# Mutating an antibody Fv against a HicB-like antitoxin protein

The starting design is an antibody Fv that sits across strand and helix residues of its target, a HicB-like antitoxin domain-containing protein from the TACK group.

Target sequence: MALRVGVIMHRDGDWYVAIDPITGVASQGKSIDEALRNFQEAFELWFENAESWERERAVKGEPVATMVVEIKI

Starting design: VH: EVQLVESGGGLIQPGGSLRLSCAASGLFLRFNYLHWVRQAPGKGLEWVSVLRNDGNTYYADSVKGRFTISRNNSKNTLYLQMNSLRAEDTAIYYCARLRSRSRLSWGQGTLVTVSS VL: DIQMTQSPSSVSASVGDRVTITCRASQGIRNHLAWYQQKPGKAPQLLIYAASKLQSGVPPRFSGSGSGTDFTLTITSLQPEDFASYYCQQGSRSPSLTFGGGTKVEIK

A model of the two together, with the target as the first chain:
């Protein structure tokens, strides 16, 4: 079974940080691809250790979009 | 390339305290499950403690109440505060990062000797 | 708490021999089991993860099998550099990790 997860990507210095805000799972990498691969492993680890209700919540969630918006300040 | 480097081991008398450090590079410790594992001379591997990415901590019964695991995110460093040390705490202490499917990445270890 | 029972505690074998080490978990752990090699004075090194997957750089004479509760590490043609202690480990079902008691492989 493949689970779809919405991921937010940010830069932190020379690092890329990938985050799922629903579960709080995050990881990092020196490239976008590395950060996403490390995120996938981190999510697998979280899923292995999650309570049944946490796993059910993650499975039932359906990602729609991740977007960048500009805020004038 | 992840690296974990332990330090702070040494010789201490029973009842004393030490703080071990584990400096990490190549990853952010705050996103990871971080363990201490120890090995007494000539003995097997014994799990000591974990700090999970959600901040929760867990301890082996043998150290509960005496040891405290923590981290400093800005220094990317994991700590083990060891109080009320006993002779049976003598061991090499390893820092280890848990990966999926029950895999560990290990540091090189730091020796703690508790002796009169 | 999951206990890991590893056997034998030691084995004496000749170069070229087949060596088999077993671990039994007190509860089912699916394939969430790793095997480590440890040489004197060194940290453990990962050999096998997910019960049967070879870590990069590990010689193909090492293999792992099993699922559930019973697991096996096999060295099909023992080499002099395989003198070491071997440990199984799980960490899938609780916050803790559990290690087997270890197997010392002596080449003779």
């Amino acid at each position: 079974m493949a689970l779809r997860v919405g991921v937010i990507m940010h830069r932190d210095g020379d690092w890329y940080v990938a985050i799922d805000p629903i579960t709080g799972v995050a990881s990092q990498g020196k490239s976008i691809d590395e950060a996403l691969r490390n995120f996938q492993e981190a999510f697998e680890l979280w899923f292995e250790n999650a309570e049944s209700w946490e796993r059910e919540r993650a499975v039932k969630g359906e990602p729609v979009a991740t977007m960048v918006v500009e805020i004038k300040i | 390339e992840v690296q974990l480097v332990e330090s702070g081991g040494g010789l201490i008398q029973p009842g004393g305290s030490l703080r071990l450090s584990c400096a990490a590079s190549g990853l952010f410790l705050r996103f990871n499950y971080l363990h201490w594992v120890r090995q007494a001379p000539g003995k097997g591997l014994e799990w000591v403690s974990v700090l999970r990415n959600d901040g929760n901590t867990y301890y082996a019964d043998s150290v509960k109440g005496r040891f405290t695991i923590s981290r400093n995110n800005s220094k990317n460093t994991l700590y083990l505060q060891m109080n009320s040390l006993r002779a049976e705490d003598t061991a090499i202490y390893y820092c280890a990062r848990l990966r999926s499917r029950s895999r560990l990445s290990w540091g090189q270890g730091t020796l703690v000797t508790v002796s009169s | 708490d999951i206990q890991m029972t590893q056997s034998p505690s030691s084995v004496s074998a000749s170069v070229g021999d087949r060596v088999t080490i077993t671990c039994r978990a007190s509860q089912g752990i699916r394939n969430h089991l790793a095997w480590y090699q440890q040489k004197p004075g060194k940290a453990p090194q990962l050999l096998i993860y997910a019960a049967s997957k070879l870590q990069s750089g590990v010689p193909p004479r090492f293999s792992g099998s099993g699922s559930g509760t019973d697991f096996t590490l096999t060295i099909t043609s023992l080499q002099p550099e395989d003198f070491a202690s071997y440990y199984c480990q799980q960490g899938s079902r609780s916050p803790s990790l559990t290690f087997g008691g270890g197997t010392k492989v002596e080449i003779k």

Every complex here is a computed model, and every binding outcome is a prediction from it rather than a measurement. Binder residues carry HC (heavy chain) or LC (light chain), and unprefixed residues are the target's. Numbering is sequential along each chain.

On the strands, HC Phe28 rests against Asp12, Trp15 and Gln28, HC Arg30 pairs with Asp12, and HC Phe31 covers Val17, Ala26 and Ser27. On the helical side, HC Tyr33, HC Leu98 and HC Ser100 surround Leu45, HC Arg99 and HC Arg103 form salt bridges with Glu41, and LC His32 touches Glu48.

## HC R99L

What happens when leucine replaces this CDR-H3 arginine?

Prediction: Computed binding goes down. Arginine lies against Glu41 and pairs with its charge, which leucine cannot do. That may be why the variant has no reliable pose.

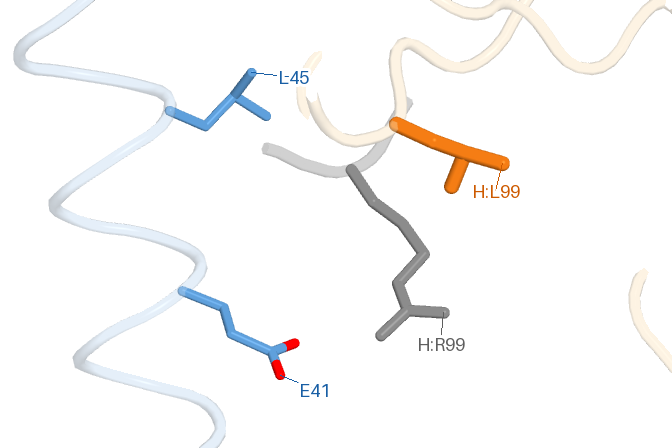
HC R99L beside Glu41 and Leu45, with the old side chain gray, the new one orange and target residues blue. The close-ups each come from a single predicted structure, whose polar contacts are dashed; the text goes by what most predictions agree on, which may be fewer bonds.

## HC R52Y + HC R99I

How do tyrosine and isoleucine fare in place of two arginines?

Prediction: The variant ranks far lower. HC Arg52 only grazes Asn49, while HC Arg99 supplies a Glu41 salt bridge. Losing that bridge plausibly contributes, but the new pose is uncertain and the effects cannot be separated.

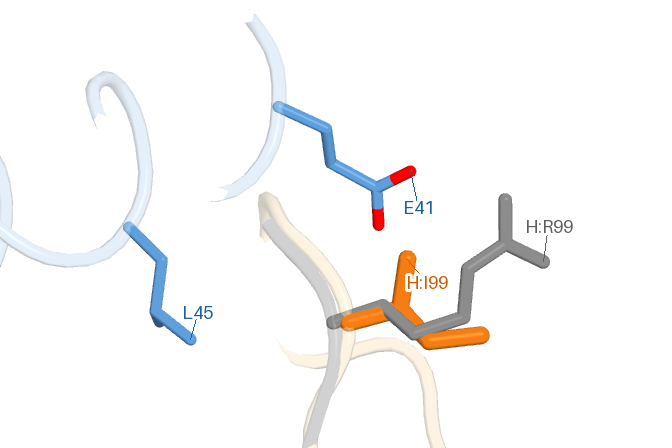
HC R99I laid onto the earlier design's pose, near Glu41 and Leu45.

## HC F28Y + HC L98V + HC R101L

What follows from changing CDR-H1 and CDR-H3 together?

Prediction: Binding is predicted to weaken greatly. The mutations add a hydroxyl near Trp15, shorten a side chain touching Leu45, and remove an arginine whose backbone bonds to Glu48. Without a dependable pose, none can be singled out.

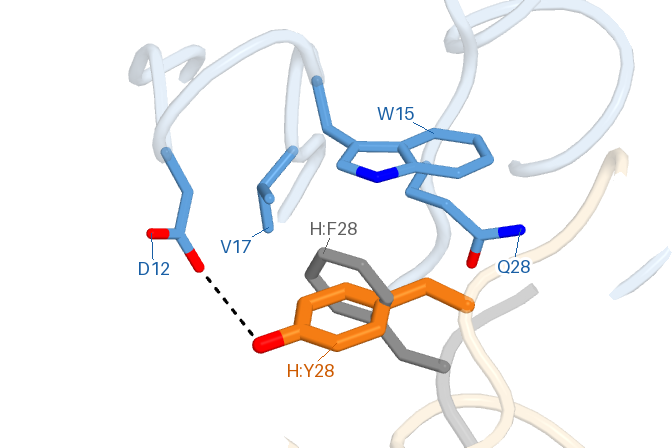
HC F28Y with Asp12, Trp15, Val17 and Gln28.

## HC R99G

What if this position has no side chain?

Prediction: Computed binding drops steeply, and the Fv cannot be placed with confidence. Glycine gives up arginine's packing and charge at Glu41. It may also loosen the loop, which would fit a larger penalty than leucine's.

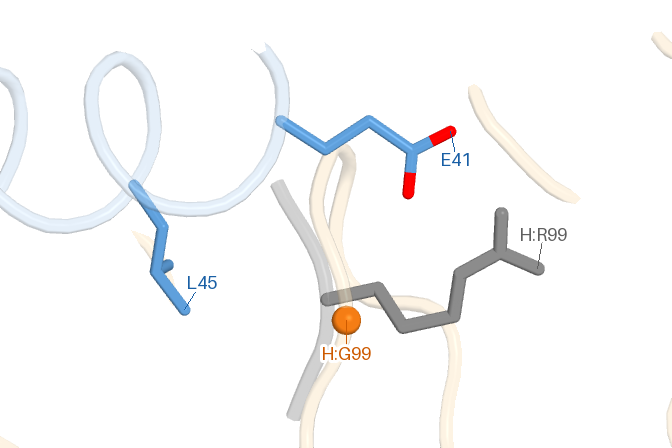
HC R99G near Glu41 and Leu45.

## HC S100L

How does leucine compare with serine beside the helix?

Prediction: The variant ranks higher and becomes the running best. Serine touches Leu45 and hydrogen-bonds to Glu44 and, through its backbone, Glu41. Leucine instead packs against Glu44 and Leu45, probably burying more nonpolar surface.

The pose also shifts. HC Arg52 pairs with Glu54, HC Asn53 bonds to the Ala42 backbone and HC Phe31 reaches Gln28, while HC Phe28 leaves Asp12 and Gln28.

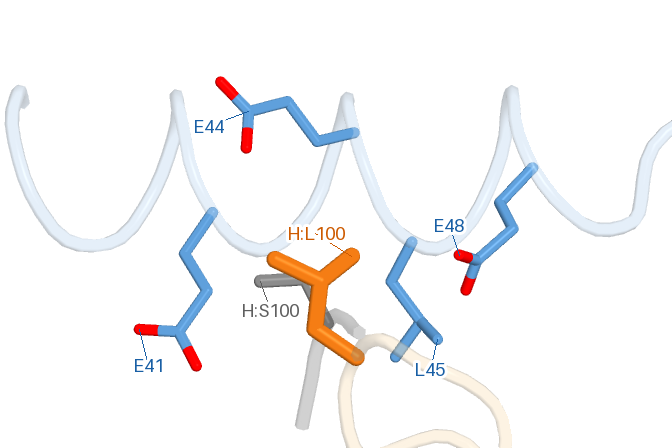
HC S100L with Glu41, Glu44, Leu45 and Glu48.

## HC N32Q + LC K53T

What do these CDR-H1 and CDR-L2 mutations do?

Prediction: The pair is far inferior by the score. Neither position holds a steady target contact before or after. Elsewhere, HC Tyr33 trades Asn49 for Trp46, and HC Asn53 trades Ala42 for Val25 and Ala26. These exchanges do not explain so large a loss.

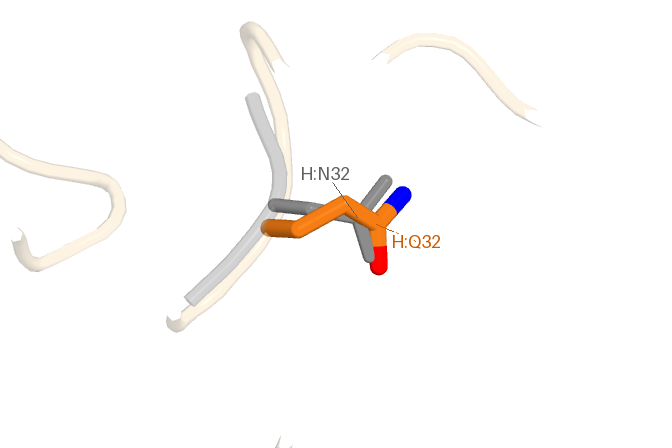
HC N32Q, with no target residue close enough to draw.

## HC L100S + LC H32F

What if serine returns, alongside a phenylalanine in CDR-L1?

Prediction: Computed binding falls. Serine recovers its backbone bond to Glu41, but the pose shifts, breaking the links to Glu54 and Ala42. Phenylalanine keeps histidine's packing against Glu48 without its hydrogen bond. Either mutation could contribute.

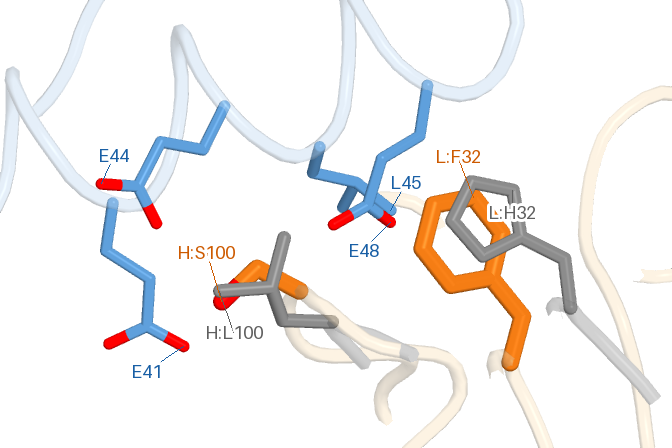
HC L100S + LC H32F with Glu41, Glu44, Leu45 and Glu48.

## HC N53G + HC D54Y + HC Y58L

How does a reshaped CDR-H2 fare?

Prediction: It ranks far below the running best, with no trustworthy pose. Glycine removes the HC Asn53 side chain that bonds to Ala42, and tyrosine may crowd the spot HC Asp54 occupies against Gly24 and Trp46. HC Tyr58 has only glancing contacts to lose.

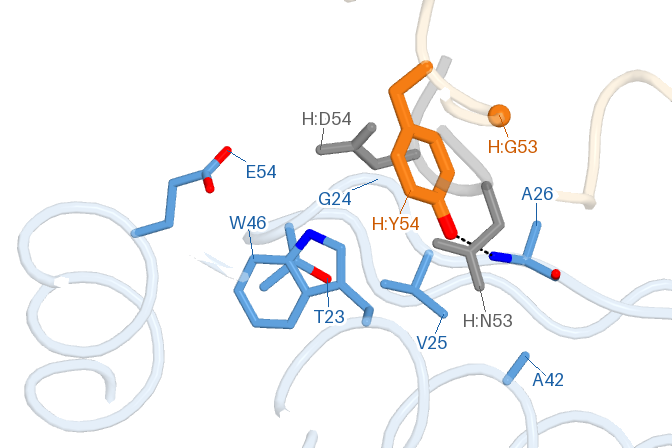
HC N53G + HC D54Y near Gly24, Ala42, Trp46 and Glu54.

## HC F28T + HC N32Q + LC H32K

What comes of mutating the first loop of both chains?

Prediction: Computed binding goes up, and all three mutations carry forward. Threonine only brushes Trp15, where phenylalanine packed, and HC Gln32 makes no steady contact. LC Lys32 replaces a hydrogen bond to Glu48 with a salt bridge, while HC Asn53 gains a backbone-to-backbone bond with Ala26. The credit belongs to the set.

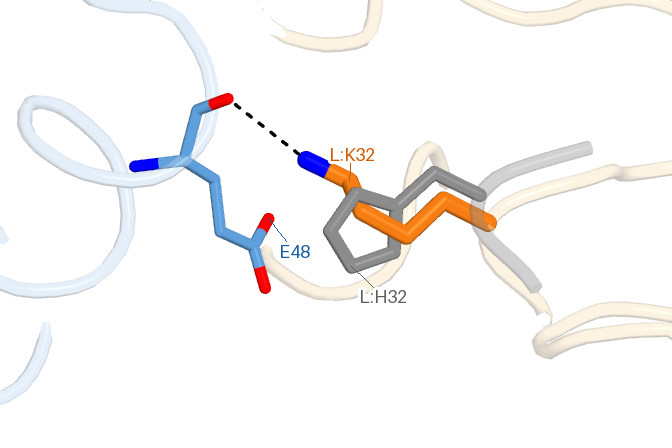
LC H32K beside Glu48.

## HC N53F + HC R99H

How do two ring side chains suit these positions?

Prediction: They are predicted to weaken binding sharply, and the pose becomes uncertain. HC Asn53 bonds to the backbones of Ala26 and Ala42, and bulky phenylalanine lacks its side-chain amide. HC Arg99 now only skims Glu41 and Leu45, but its replacement may still matter.

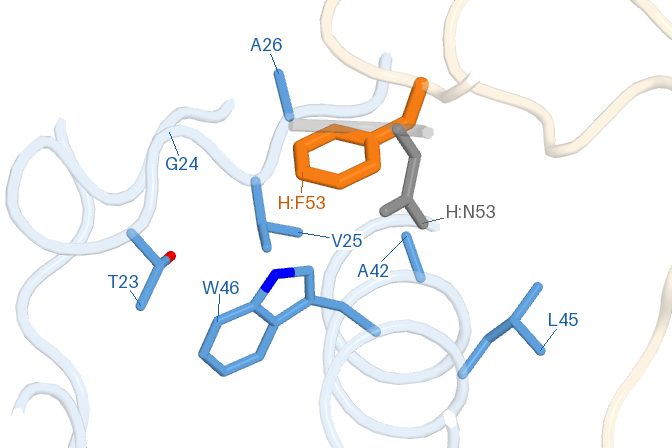
HC N53F near Val25, Ala26, Ala42 and Trp46.

## HC N56R

What does an extra positive charge in CDR-H2 do?

Prediction: Computed binding is about unchanged, so the running best stays. Asparagine has no steady contact, whereas arginine forms a salt bridge with Glu54 but also approaches Arg57. Attraction and repulsion may cancel.

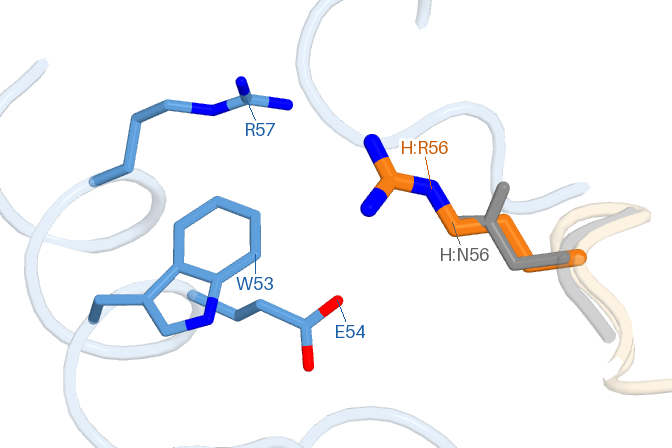
HC N56R with Trp53, Glu54 and Arg57.

## HC D54N + HC Y58L

What if aspartate becomes its amide and tyrosine becomes leucine?

Prediction: This variant is superior by the score and becomes the running best. Asparagine keeps the packing against Gly24, Val25 and Trp46, and hydrogen-bonds to the Thr23 backbone instead of Trp46. It also removes a negative charge near Glu54, plausibly easing repulsion. Leucine sheds tyrosine's faint contacts with Glu51 and Glu54, and its share is unknown.

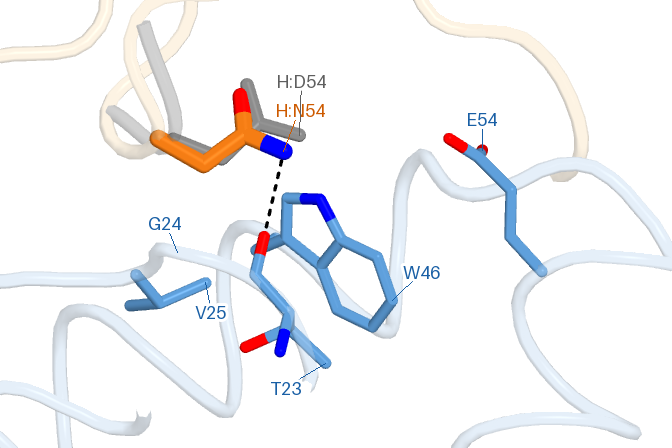
HC D54N with Thr23, Gly24, Val25, Trp46 and Glu54.

## LC K32H

What happens when histidine returns to CDR-L1?

Prediction: The variant ranks about level, and lysine stays. Histidine keeps the packing against Glu48 but loses the salt bridge, while LC Arg93 reaches Arg55 and LC Ser94 bonds to Asn49. The bridge seems dispensable, or these gains offset it.

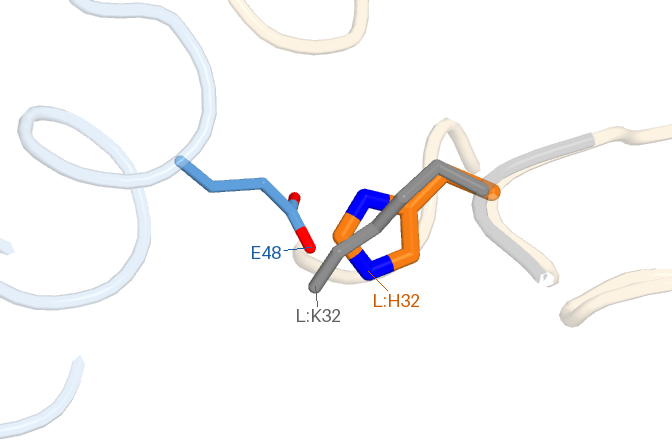
LC K32H beside Glu48.

## HC Y33W + LC S92D + LC P95I

How does a larger ring combine with two CDR-L3 mutations?

Prediction: Computed binding declines. Tryptophan keeps tyrosine's Leu45 contact and adds Trp46 and Asn49. Isoleucine keeps proline's Glu51 contact and adds a backbone bond with Asn49. Aspartate, replacing serine near Glu48, might be repelled, but the contacts give no clear explanation.

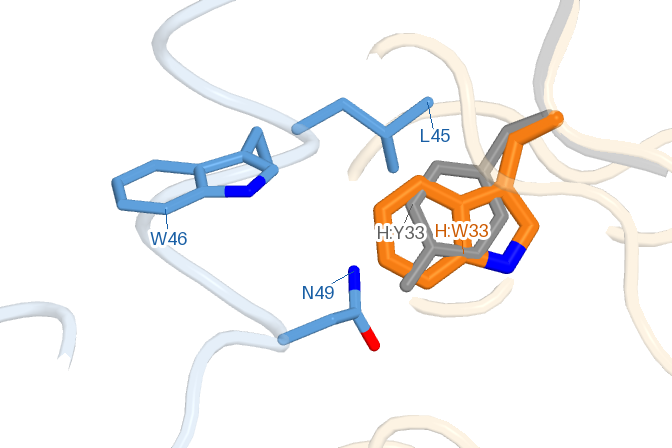
HC Y33W with Leu45, Trp46 and Asn49.

## HC T28E + HC F31R + HC Y33T

What does a more polar CDR-H1 do?

Prediction: It ranks far lower. Glutamate gains a hydrogen bond to Gln28, but arginine and threonine scarcely touch the strand and Leu45 surfaces that the rings covered. HC Arg30 also loses its bonds to Asp12 and Gln28. Lost aromatic packing is a likely contributor.

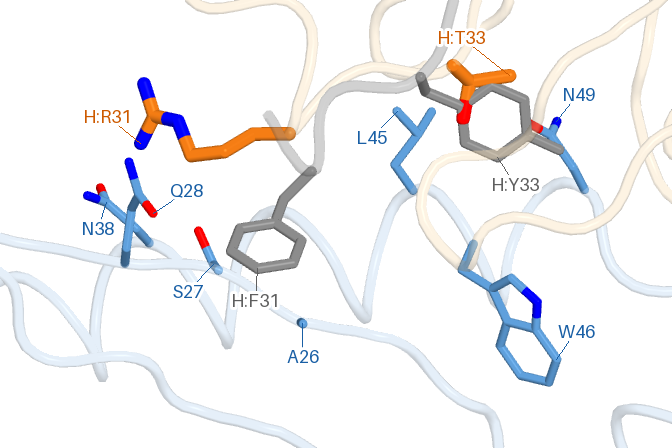
HC F31R + HC Y33T near Ala26, Ser27, Gln28 and Leu45.

## HC R52Y + HC L100H + LC K32H

How do a tyrosine and two histidines fare?

Prediction: Computed binding plunges, with no credible pose. The variant gives up salt bridges to Glu54 and Glu48 and puts a polar ring where leucine meets Glu41, Glu44 and Leu45. Since LC K32H alone changes little, the HC mutations are the likelier causes.

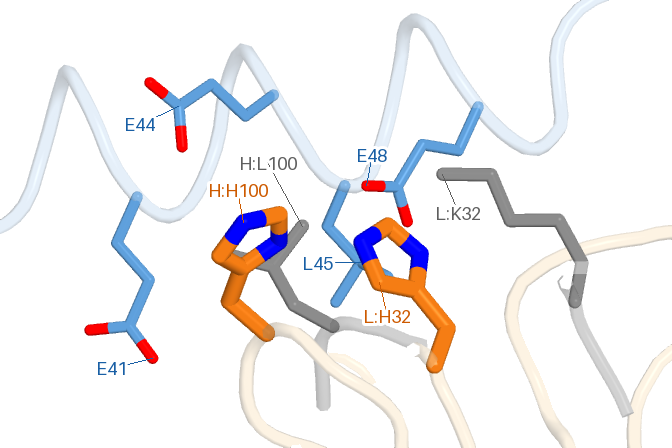
HC L100H + LC K32H with Glu41, Glu44, Leu45 and Glu48.

## HC F31L

How does leucine compare with phenylalanine on the strands?

Prediction: Leucine is inferior by the score. It keeps Ala26, Ser27 and Gln28 but loses Val17, suggesting that the ring's reach matters as well as its nonpolar character.

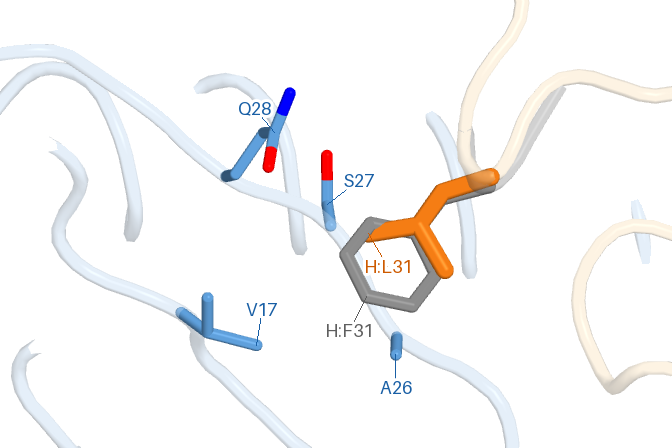
HC F31L with Val17, Ala26, Ser27 and Gln28.

## The resulting design

The overall best carries HC F28T + HC N32Q + HC D54N + HC Y58L + HC S100L + LC H32K. It ranks far above the start, and its interface is predicted with confidence.

Final design: VH: EVQLVESGGGLIQPGGSLRLSCAASGLTLRFQYLHWVRQAPGKGLEWVSVLRNNGNTLYADSVKGRFTISRNNSKNTLYLQMNSLRAEDTAIYYCARLRLRSRLSWGQGTLVTVSS VL: DIQMTQSPSSVSASVGDRVTITCRASQGIRNKLAWYQQKPGKAPQLLIYAASKLQSGVPPRFSGSGSGTDFTLTITSLQPEDFASYYCQQGSRSPSLTFGGGTKVEIK

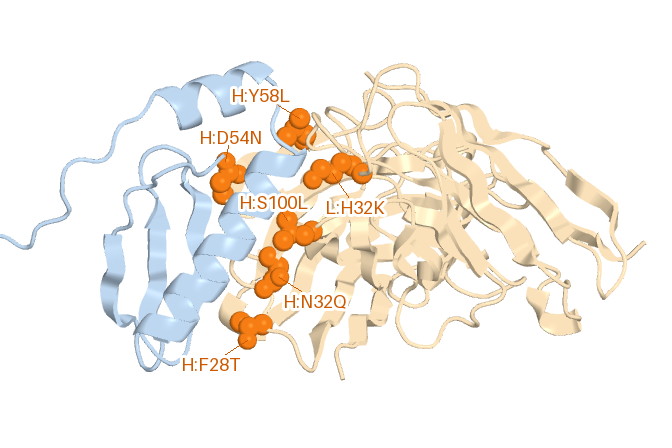
The whole final complex, target pale blue and binder pale orange, with side chains that differ from the start as orange spheres.

## What this target wants

The predictions favor phenylalanine at HC 31 over the strands, and leucine at HC 100, joining HC Tyr33 and HC Leu98 around Leu45. Where strand meets helix, they favor compact, neutral asparagines at HC 53 and HC 54 that bond to the target's backbone, though both are tested only in combinations.

Positive side chains meet the acidic surface: HC Arg30 at Asp12, HC Arg52 at Glu54, and LC Lys32 at Glu48, where histidine does about as well.

The predictions argue against replacing HC Arg99 or stripping the rings from HC 31 and HC 33. Bulky aromatics at HC 52, HC 53 or HC 54 also look best avoided, since every combination containing one ranks far lower.